We start with a 76-residue minibinder whose loops rest against a DUF4168 domain-containing protein from Cyanophyceae.

The target's sequence: MDSTNKKMLKQLLWNGCLGVVICATGFGGFPAYSQPGEMIAQSSSEMAAKDISQQELEKFAKAIADLRAIDEQTQQRMIEAVQATGMSPEEFMEIGKQEDTQMNLSADKQMQFEEALEAVRDLNEEDRKKKRVAVQEAGLEISRFNEIGRIVENNRDLQKQVVEILSR

The starting binder: MSIKEELKEILKDFPKDVREEFVELIFNHKGKSKEEVKKDILKLIEKNGNLGFPFFDLDEIREKLYDVGFKVIEEN

Modelled complex:
Amino acid sequence: MDSTNKKMLKQLLWNGCLGVVICATGFGGFPAYSQPGEMIAQSSSEMAAKDISQQELEKFAKAIADLRAIDEQTQQRMIEAVQATGMSPEEFMEIGKQEDTQMNLSADKQMQFEEALEAVRDLNEEDRKKKRVAVQEAGLEISRFNEIGRIVENNRDLQKQVVEILSR
Amino acid sequence: MSIKEELKEILKDFPKDVREEFVELIFNHKGKSKEEVKKDILKLIEKNGNLGFPFFDLDEIREKLYDVGFKVIEEN
């Protein structure tokens, strides 16, 4: 499998479409992203936290709930698409993790994997489009949603408020 | 159309302060090599971390930013 397919699979794992069940609280779980660069952004997010209205935070929480539902639906569709080629989801994931060439696969397995990968790519693009629509329907511009998300990620009080809204 | 307008489209979903950082970086690279431009763009992407990745392909965005940065160099 060439580097293009590895890059595509890495994106799918990063977006969480196939791995989200294991890390169900990705963006929606609001983990503190403990990366070195996050400390530099913290002072600007503290200032911007005062600019998030209660109404915006409610819109943000609604969008998060809808994004989680979209993730779950897309994951199920990807599982079904992989199975439709005759390959198990477990085998698909295992083959996709390999950095070697596909020389150890029979021709039938290689064809199944490539067919499944194409279907998963298409579903991933559809997923991104649905998520954009969901944020807009919640009443937020995409850029504002992303801005709020960065602020909430670094503010424990806002995280608690979002979790409270989601539990209603 | 213009390089500035193209860059705004690439960055439209980024938070406003991040958009301004990228615009400033791209237009302050006149006279620099392509390798310097790529290095600076990559560093800024890494600095800003999670740029709303659920909505776009970060590799695609990176390549588009490289292309715009190269256009700025070539006009100088």

Binder F55 lies against target K131, R132, V135, I142, F145 and N146. Binder D13 forms a salt bridge with target R132, and binder P15 leans on target N146 and E147. Nothing here is measured: structures and effects on binding alike are computed. Each variant is made from the best design so far, the template, and compared with it.

What do F14Y and L58V do? Binder F14 grazes target S143, and helical L58 grazes target W14. Predicted binding is reduced, so the template stands. The variant cannot be placed reliably, and such faint contacts do not explain the loss.

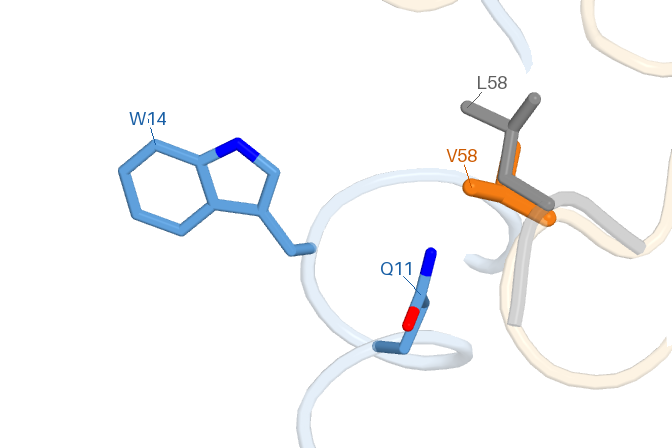
L58V near target Q11 and W14, with the old side chain gray, the new one orange and target residues blue. The close-ups each come from a single predicted structure, whose polar contacts are dashed; some don't hold up in repeat predictions, and the text doesn't count them.

What about K8R with F55L? Helical K8 has no lasting target contact, while F55 covers the patch around target F145. The pair is predicted to stabilize the complex and becomes the template. In a shifted pose, L55 packs against target K131, R132 and F145 and gains a backbone hydrogen bond to R132. The smaller side chain may let the loop settle closer, though K8R could contribute.

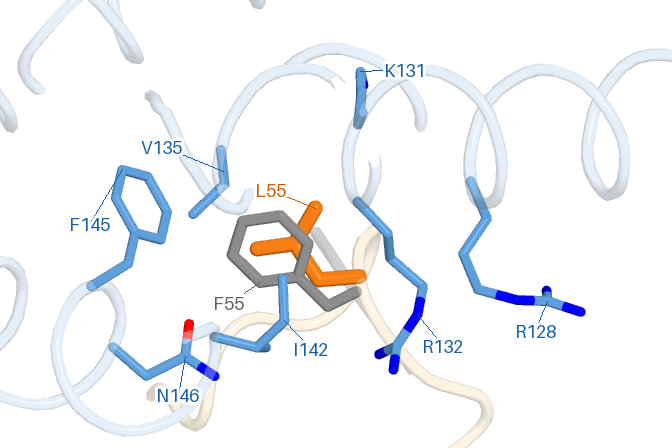
F55L among target K131, R132, V135, I142 and F145.

How do D13I and P15S fare? Besides its salt bridge, D13 touches target I142 and bonds through its backbone to N146; P15 now meets target N146, E147 and R150. Predicted binding is sharply reduced, and no dependable pose emerges. Losing both a charge pair and proline's rigidity may unsettle this loop.

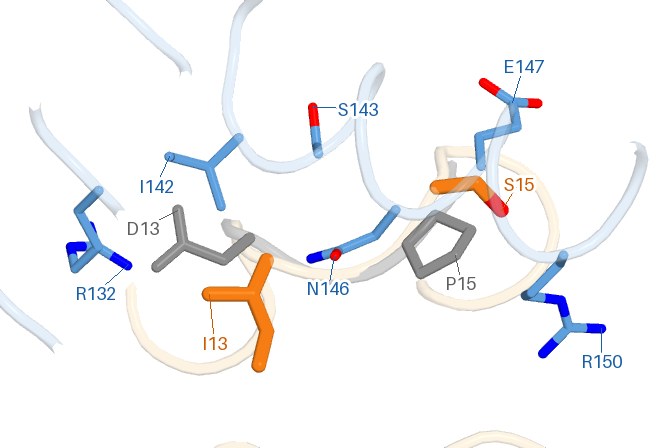
D13I and P15S laid onto the earlier pose, near target R132, I142, N146 and E147.

Suppose we make D13E and L55I, where both old residues contact target R132? This is expected to reduce affinity greatly, with no trustworthy pose. Charge and hydrophobicity are preserved, so shape is the likely issue: glutamate is longer, and isoleucine branches beside the backbone.

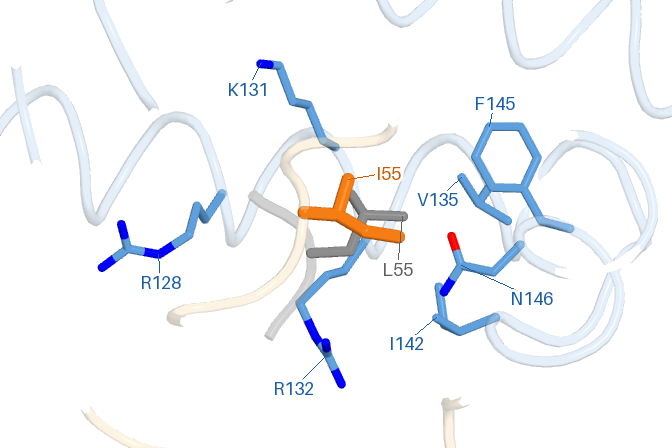
L55I beside target K131, R132 and F145.

What happens with F14M and F53L? These loop phenylalanines only brush target S143 and V20, respectively. The mutations are predicted to destabilize the complex. The pose is uncertain, and the old contacts offer little explanation.

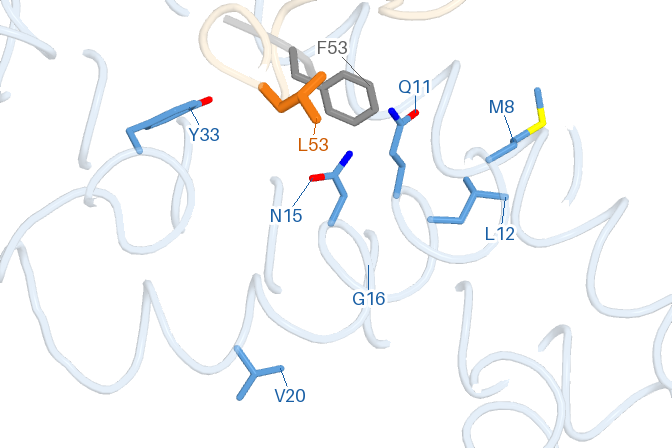
F53L near target N15, G16, V20 and Y33.

And F14Y with L55M? F14 skims target S143, while L55 sits against target K131, R132 and F145. Predicted binding is reduced, without a reliable pose. Flexible methionine may fill leucine's place less snugly, but F14Y also appeared in an earlier loss.

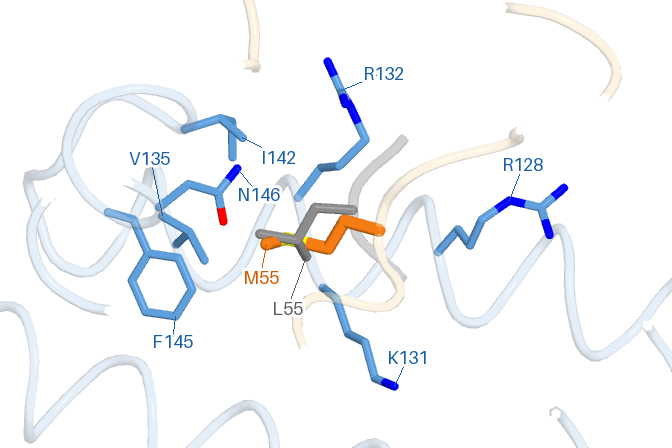
L55M with target K131, R132, V135 and F145.

Where do D13W and P54V take us? D13 pairs with target R132, and loop residue P54 rests on target V20. Predicted binding is essentially unchanged, so the template stays. W13 lies against target R132 and I142 and keeps the backbone bond to N146. As the pose shifts, V54 grazes target R128 and K131, and binder D57 gains a salt bridge to R128. The D13 charge pair seems dispensable when other contacts compensate.

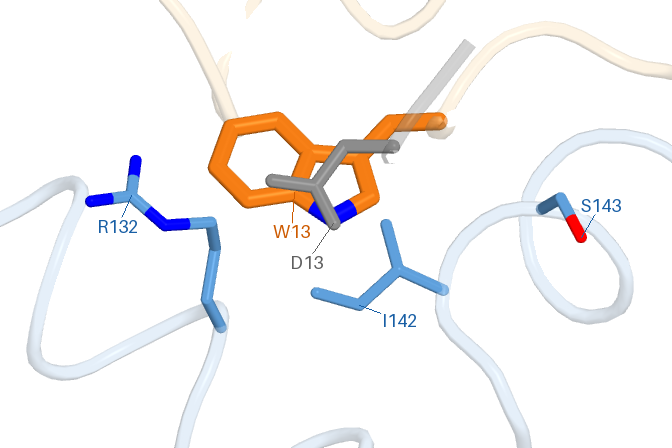
D13W beside target R132, I142 and S143.

What follows from P15R and F53I? P15 lies against target N146, E147 and R150; F53 brushes target V20. The pair is predicted to diminish binding severely and yields no dependable pose. Arginine may suit this spot poorly, being flexible and close to the target's positive R150.

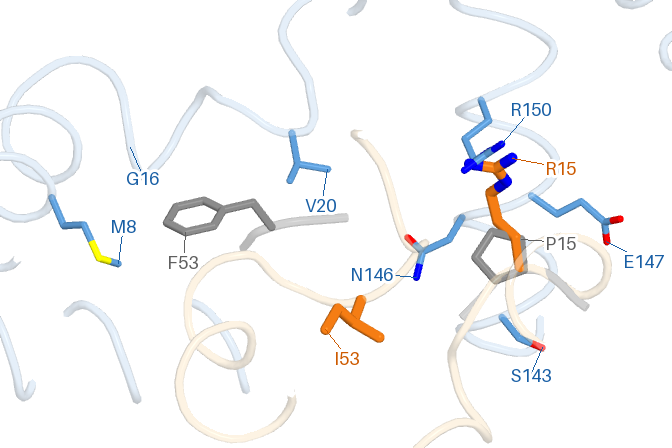
P15R and F53I laid onto the earlier pose, near target V20, N146, E147 and R150.

How about P15I with R19K? P15 has those same partners, and helical R19 just reaches target S143. Predicted binding is greatly reduced, and the placement is unclear. Polar, charged and hydrophobic replacements for P15 have all accompanied large losses, suggesting that its ring matters, though none was tried alone.

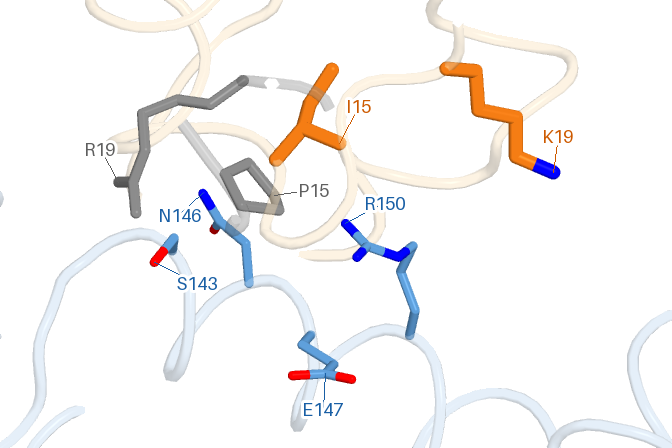
P15I and R19K near target S143, N146, E147 and R150.

What if R19K comes with D59E? R19 skims target S143, while helical D59 has no persistent partner in the template. This is expected to reduce affinity. K19 makes no stable contact, and E59 grazes target T4 and M8. The shifted pose separates binder D17 from like-charged target E147 but breaks the hydrogen bond from binder N50 to target E153, leaving no clear cause.

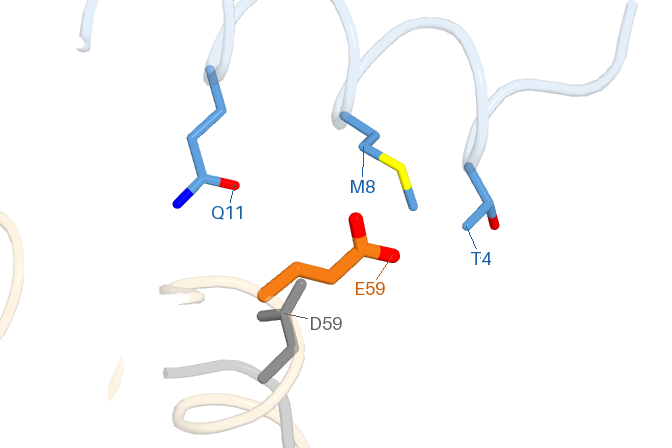
D59E near target T4, M8 and Q11.

What would you expect of D13E with L55V? D13 bridges to target R132, and L55 contacts target K131, R132 and F145. The pair is predicted to destabilize the complex strongly, with no credible pose. Valine, like isoleucine, branches near the backbone and may fit poorly, but both came with D13E, so blame cannot be assigned.

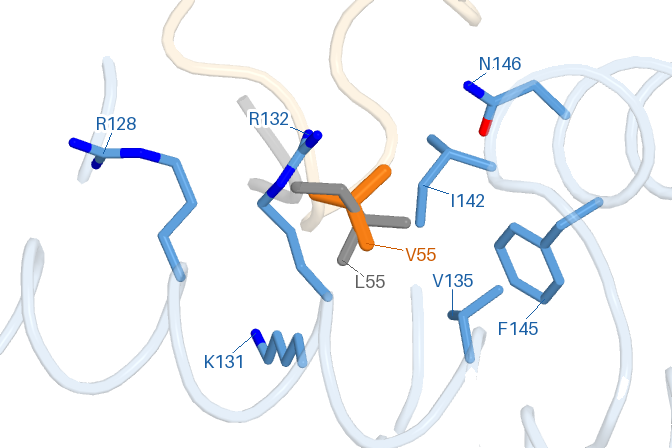
L55V among target K131, R132, I142 and F145.

How do D17H and L55Q compare? Helical D17 sits near the like charge of target E147, and L55 against target F145 and its neighbors. Predicted binding is much reduced, and the pose is unresolved. Putting a polar amide on a hydrophobic patch may outweigh any relief from repulsion.

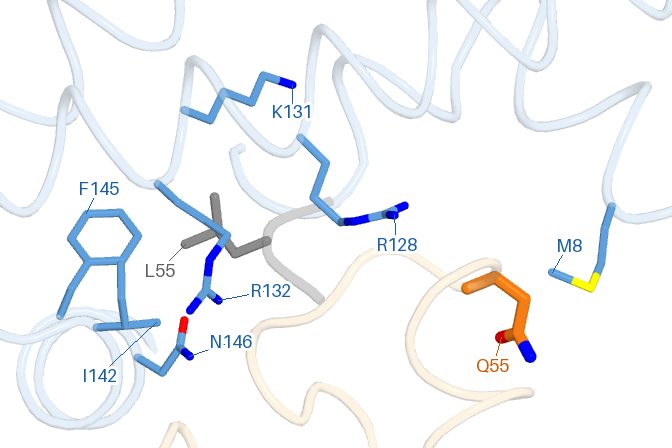
L55Q laid onto the earlier pose, beside target K131, R132 and F145.

What comes of F14A and D17S, which shrink the side chains near target S143 and E147? Predicted binding is about the same, and neither is kept. A14 and S17 lightly touch those same partners. In the shifted pose, binder D59 and E60 form salt bridges with target K7 and R128, perhaps offsetting lost hydrogen bonds to target E153 and R132.

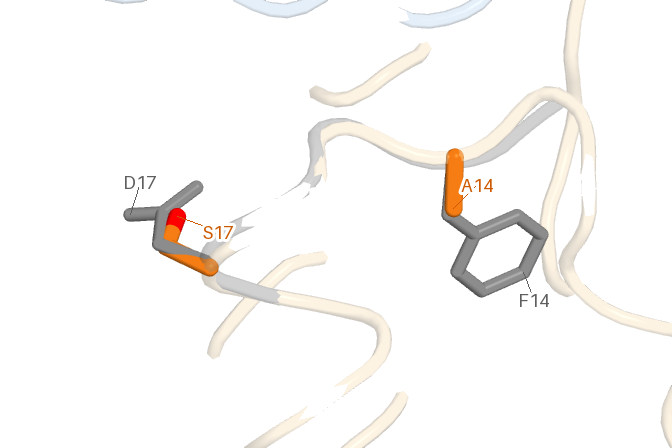
F14A and D17S, with the old binder laid onto the new pose.

Suppose the mutations are F53V and F56Q? F53 brushes target V20, and loop residue F56 brushes target R128, R132 and N146. They are predicted to diminish binding. The binder moves, with V53 grazing target N146 and Q56 grazing R128 and R132, and the bond to target E153 goes. These light contacts do not settle the cause.

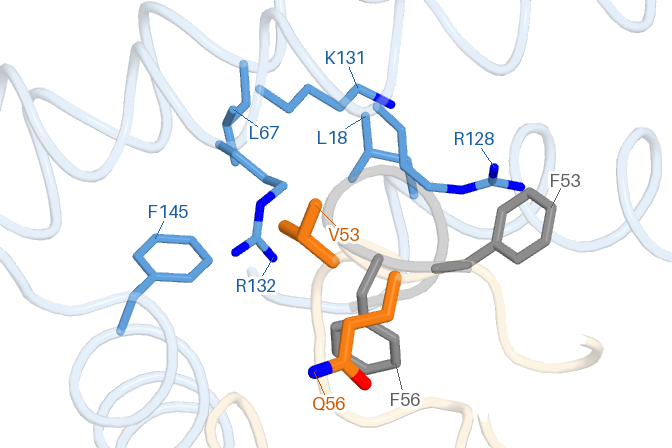
F53V and F56Q near target L67, R128, R132 and F145, with the old binder laid onto the new pose.

What do F53Q and L55W bring? F53 lightly meets target V20, while L55 nestles against target K131, R132 and F145. Predicted binding is reduced, with no reliable placement. Tryptophan may be too bulky here, or losing the F53 ring may matter.

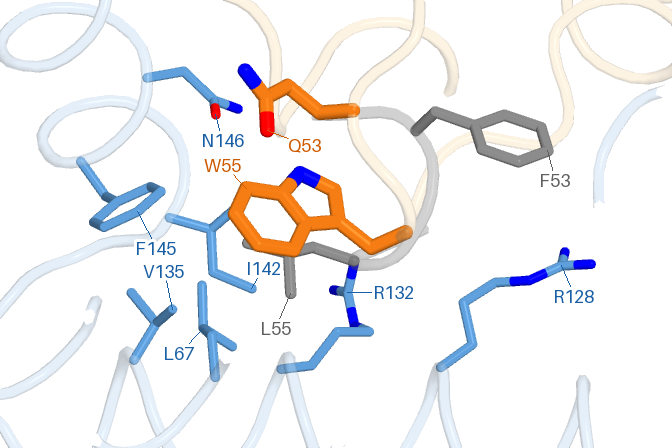
L55W and F53Q near target L67, R132, V135 and F145.

How does the loop respond to P54Q and F56I? P54 rests on target V20, and F56 skims target R128, R132 and N146. The pair is expected to enhance affinity, and both enter the template. Q54 only grazes target R128 and K131, and I56 grazes R128 and N146. However, the pose shifts: binder D57 forms a salt bridge with target R128, and binder G52 a backbone hydrogen bond with target N146. Loop rearrangement may explain the gain, although the bond to target E153 and L55's packing against R132 are lost.

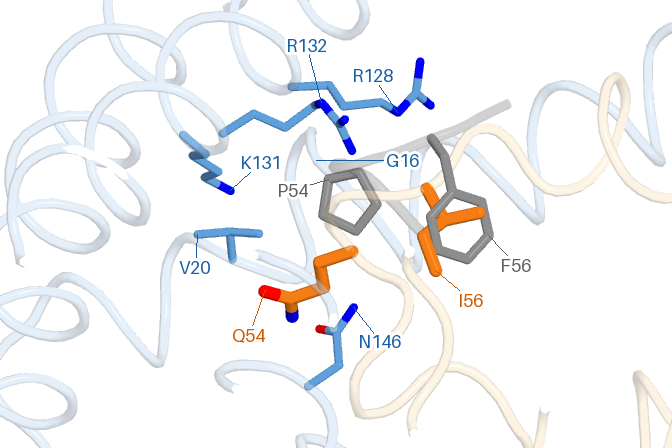
P54Q and F56I near target V20, R128, K131 and N146.

What about K12R with Q54N? Loop residue K12 just reaches target S143, and Q54 skims target R128 and K131. This is predicted to boost binding and becomes the template. R12 sits near the like charge of target R132, while N54 hydrogen-bonds to target N124, D127 and R128. In the new pose, binder F53 packs against target I64 and L67 and gains a backbone bond to K131. The shorter amide plausibly anchors the loop to this polar helix, though its effect is not isolated.

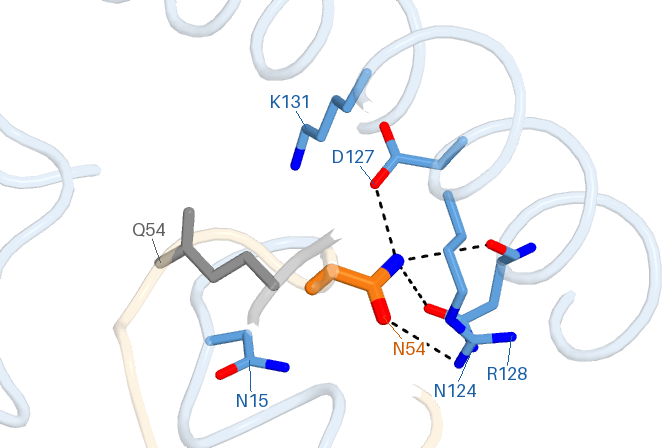
Q54N beside target N124, D127, R128 and K131.

And F53A with N54Q? F53 now lies among target G29, F30, I64, L67 and F145, and N54 bonds to target N124, D127 and R128. Predicted binding is reduced, so neither is kept. The pose shifts, A53 has no lasting contact, and Q54 merely leans on target K131. Alanine is probably too small for the hydrophobic patch, and glutamine may be too long for the hydrogen bonds.

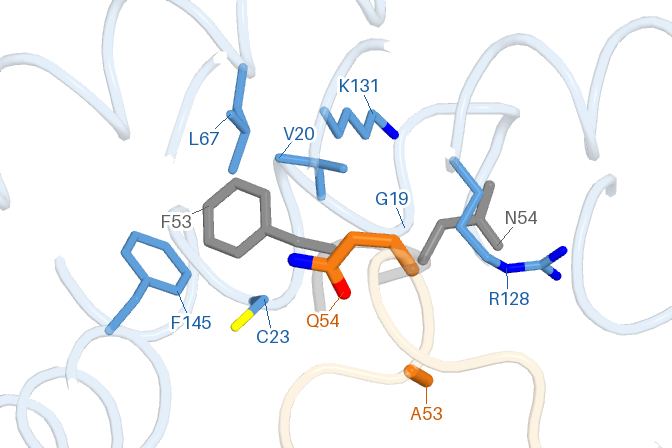
N54Q and F53A near target L67, R128, K131 and F145.

The best design overall carries K8R, K12R, P54N, F55L and F56I. Its predicted binding is greatly improved over the start, and its interface is modelled with confidence.

Its sequence: MSIKEELREILRDFPKDVREEFVELIFNHKGKSKEEVKKDILKLIEKNGNLGFNLIDLDEIREKLYDVGFKVIEEN

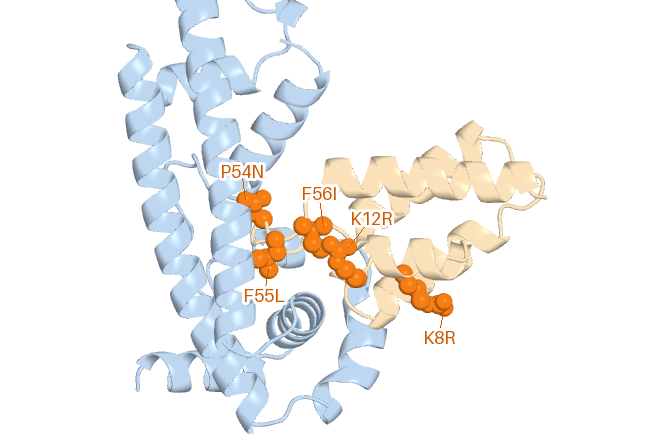
The whole final complex, with the target pale blue, the binder pale orange and side chains that differ from the start as orange spheres.

So what does this target want? The predictions favor a binder loop with an aromatic ring at 53 for the hydrophobic patch around target F30, I64 and L67, a short amide at 54 for target N124, D127 and R128, and leucine at 55 against target V135, F145 and the long side chains of K131 and R132. On either side, binder L51 rests on target Y33, and acidic D57 pairs with target R128. In the other loop, they favor proline at 15 against target N146 and E147, and a residue at 13 that reaches target R132 and I142 while keeping its backbone bond to N146; aspartate does this, and tryptophan appears tolerated.

They disfavor replacing P15 or F53, and putting beta-branched, polar or bulkier residues at 55. Because every variant carries paired mutations, these preferences remain inferences, but even substitutions that preserve charge or hydrophobicity deserve caution at these positions.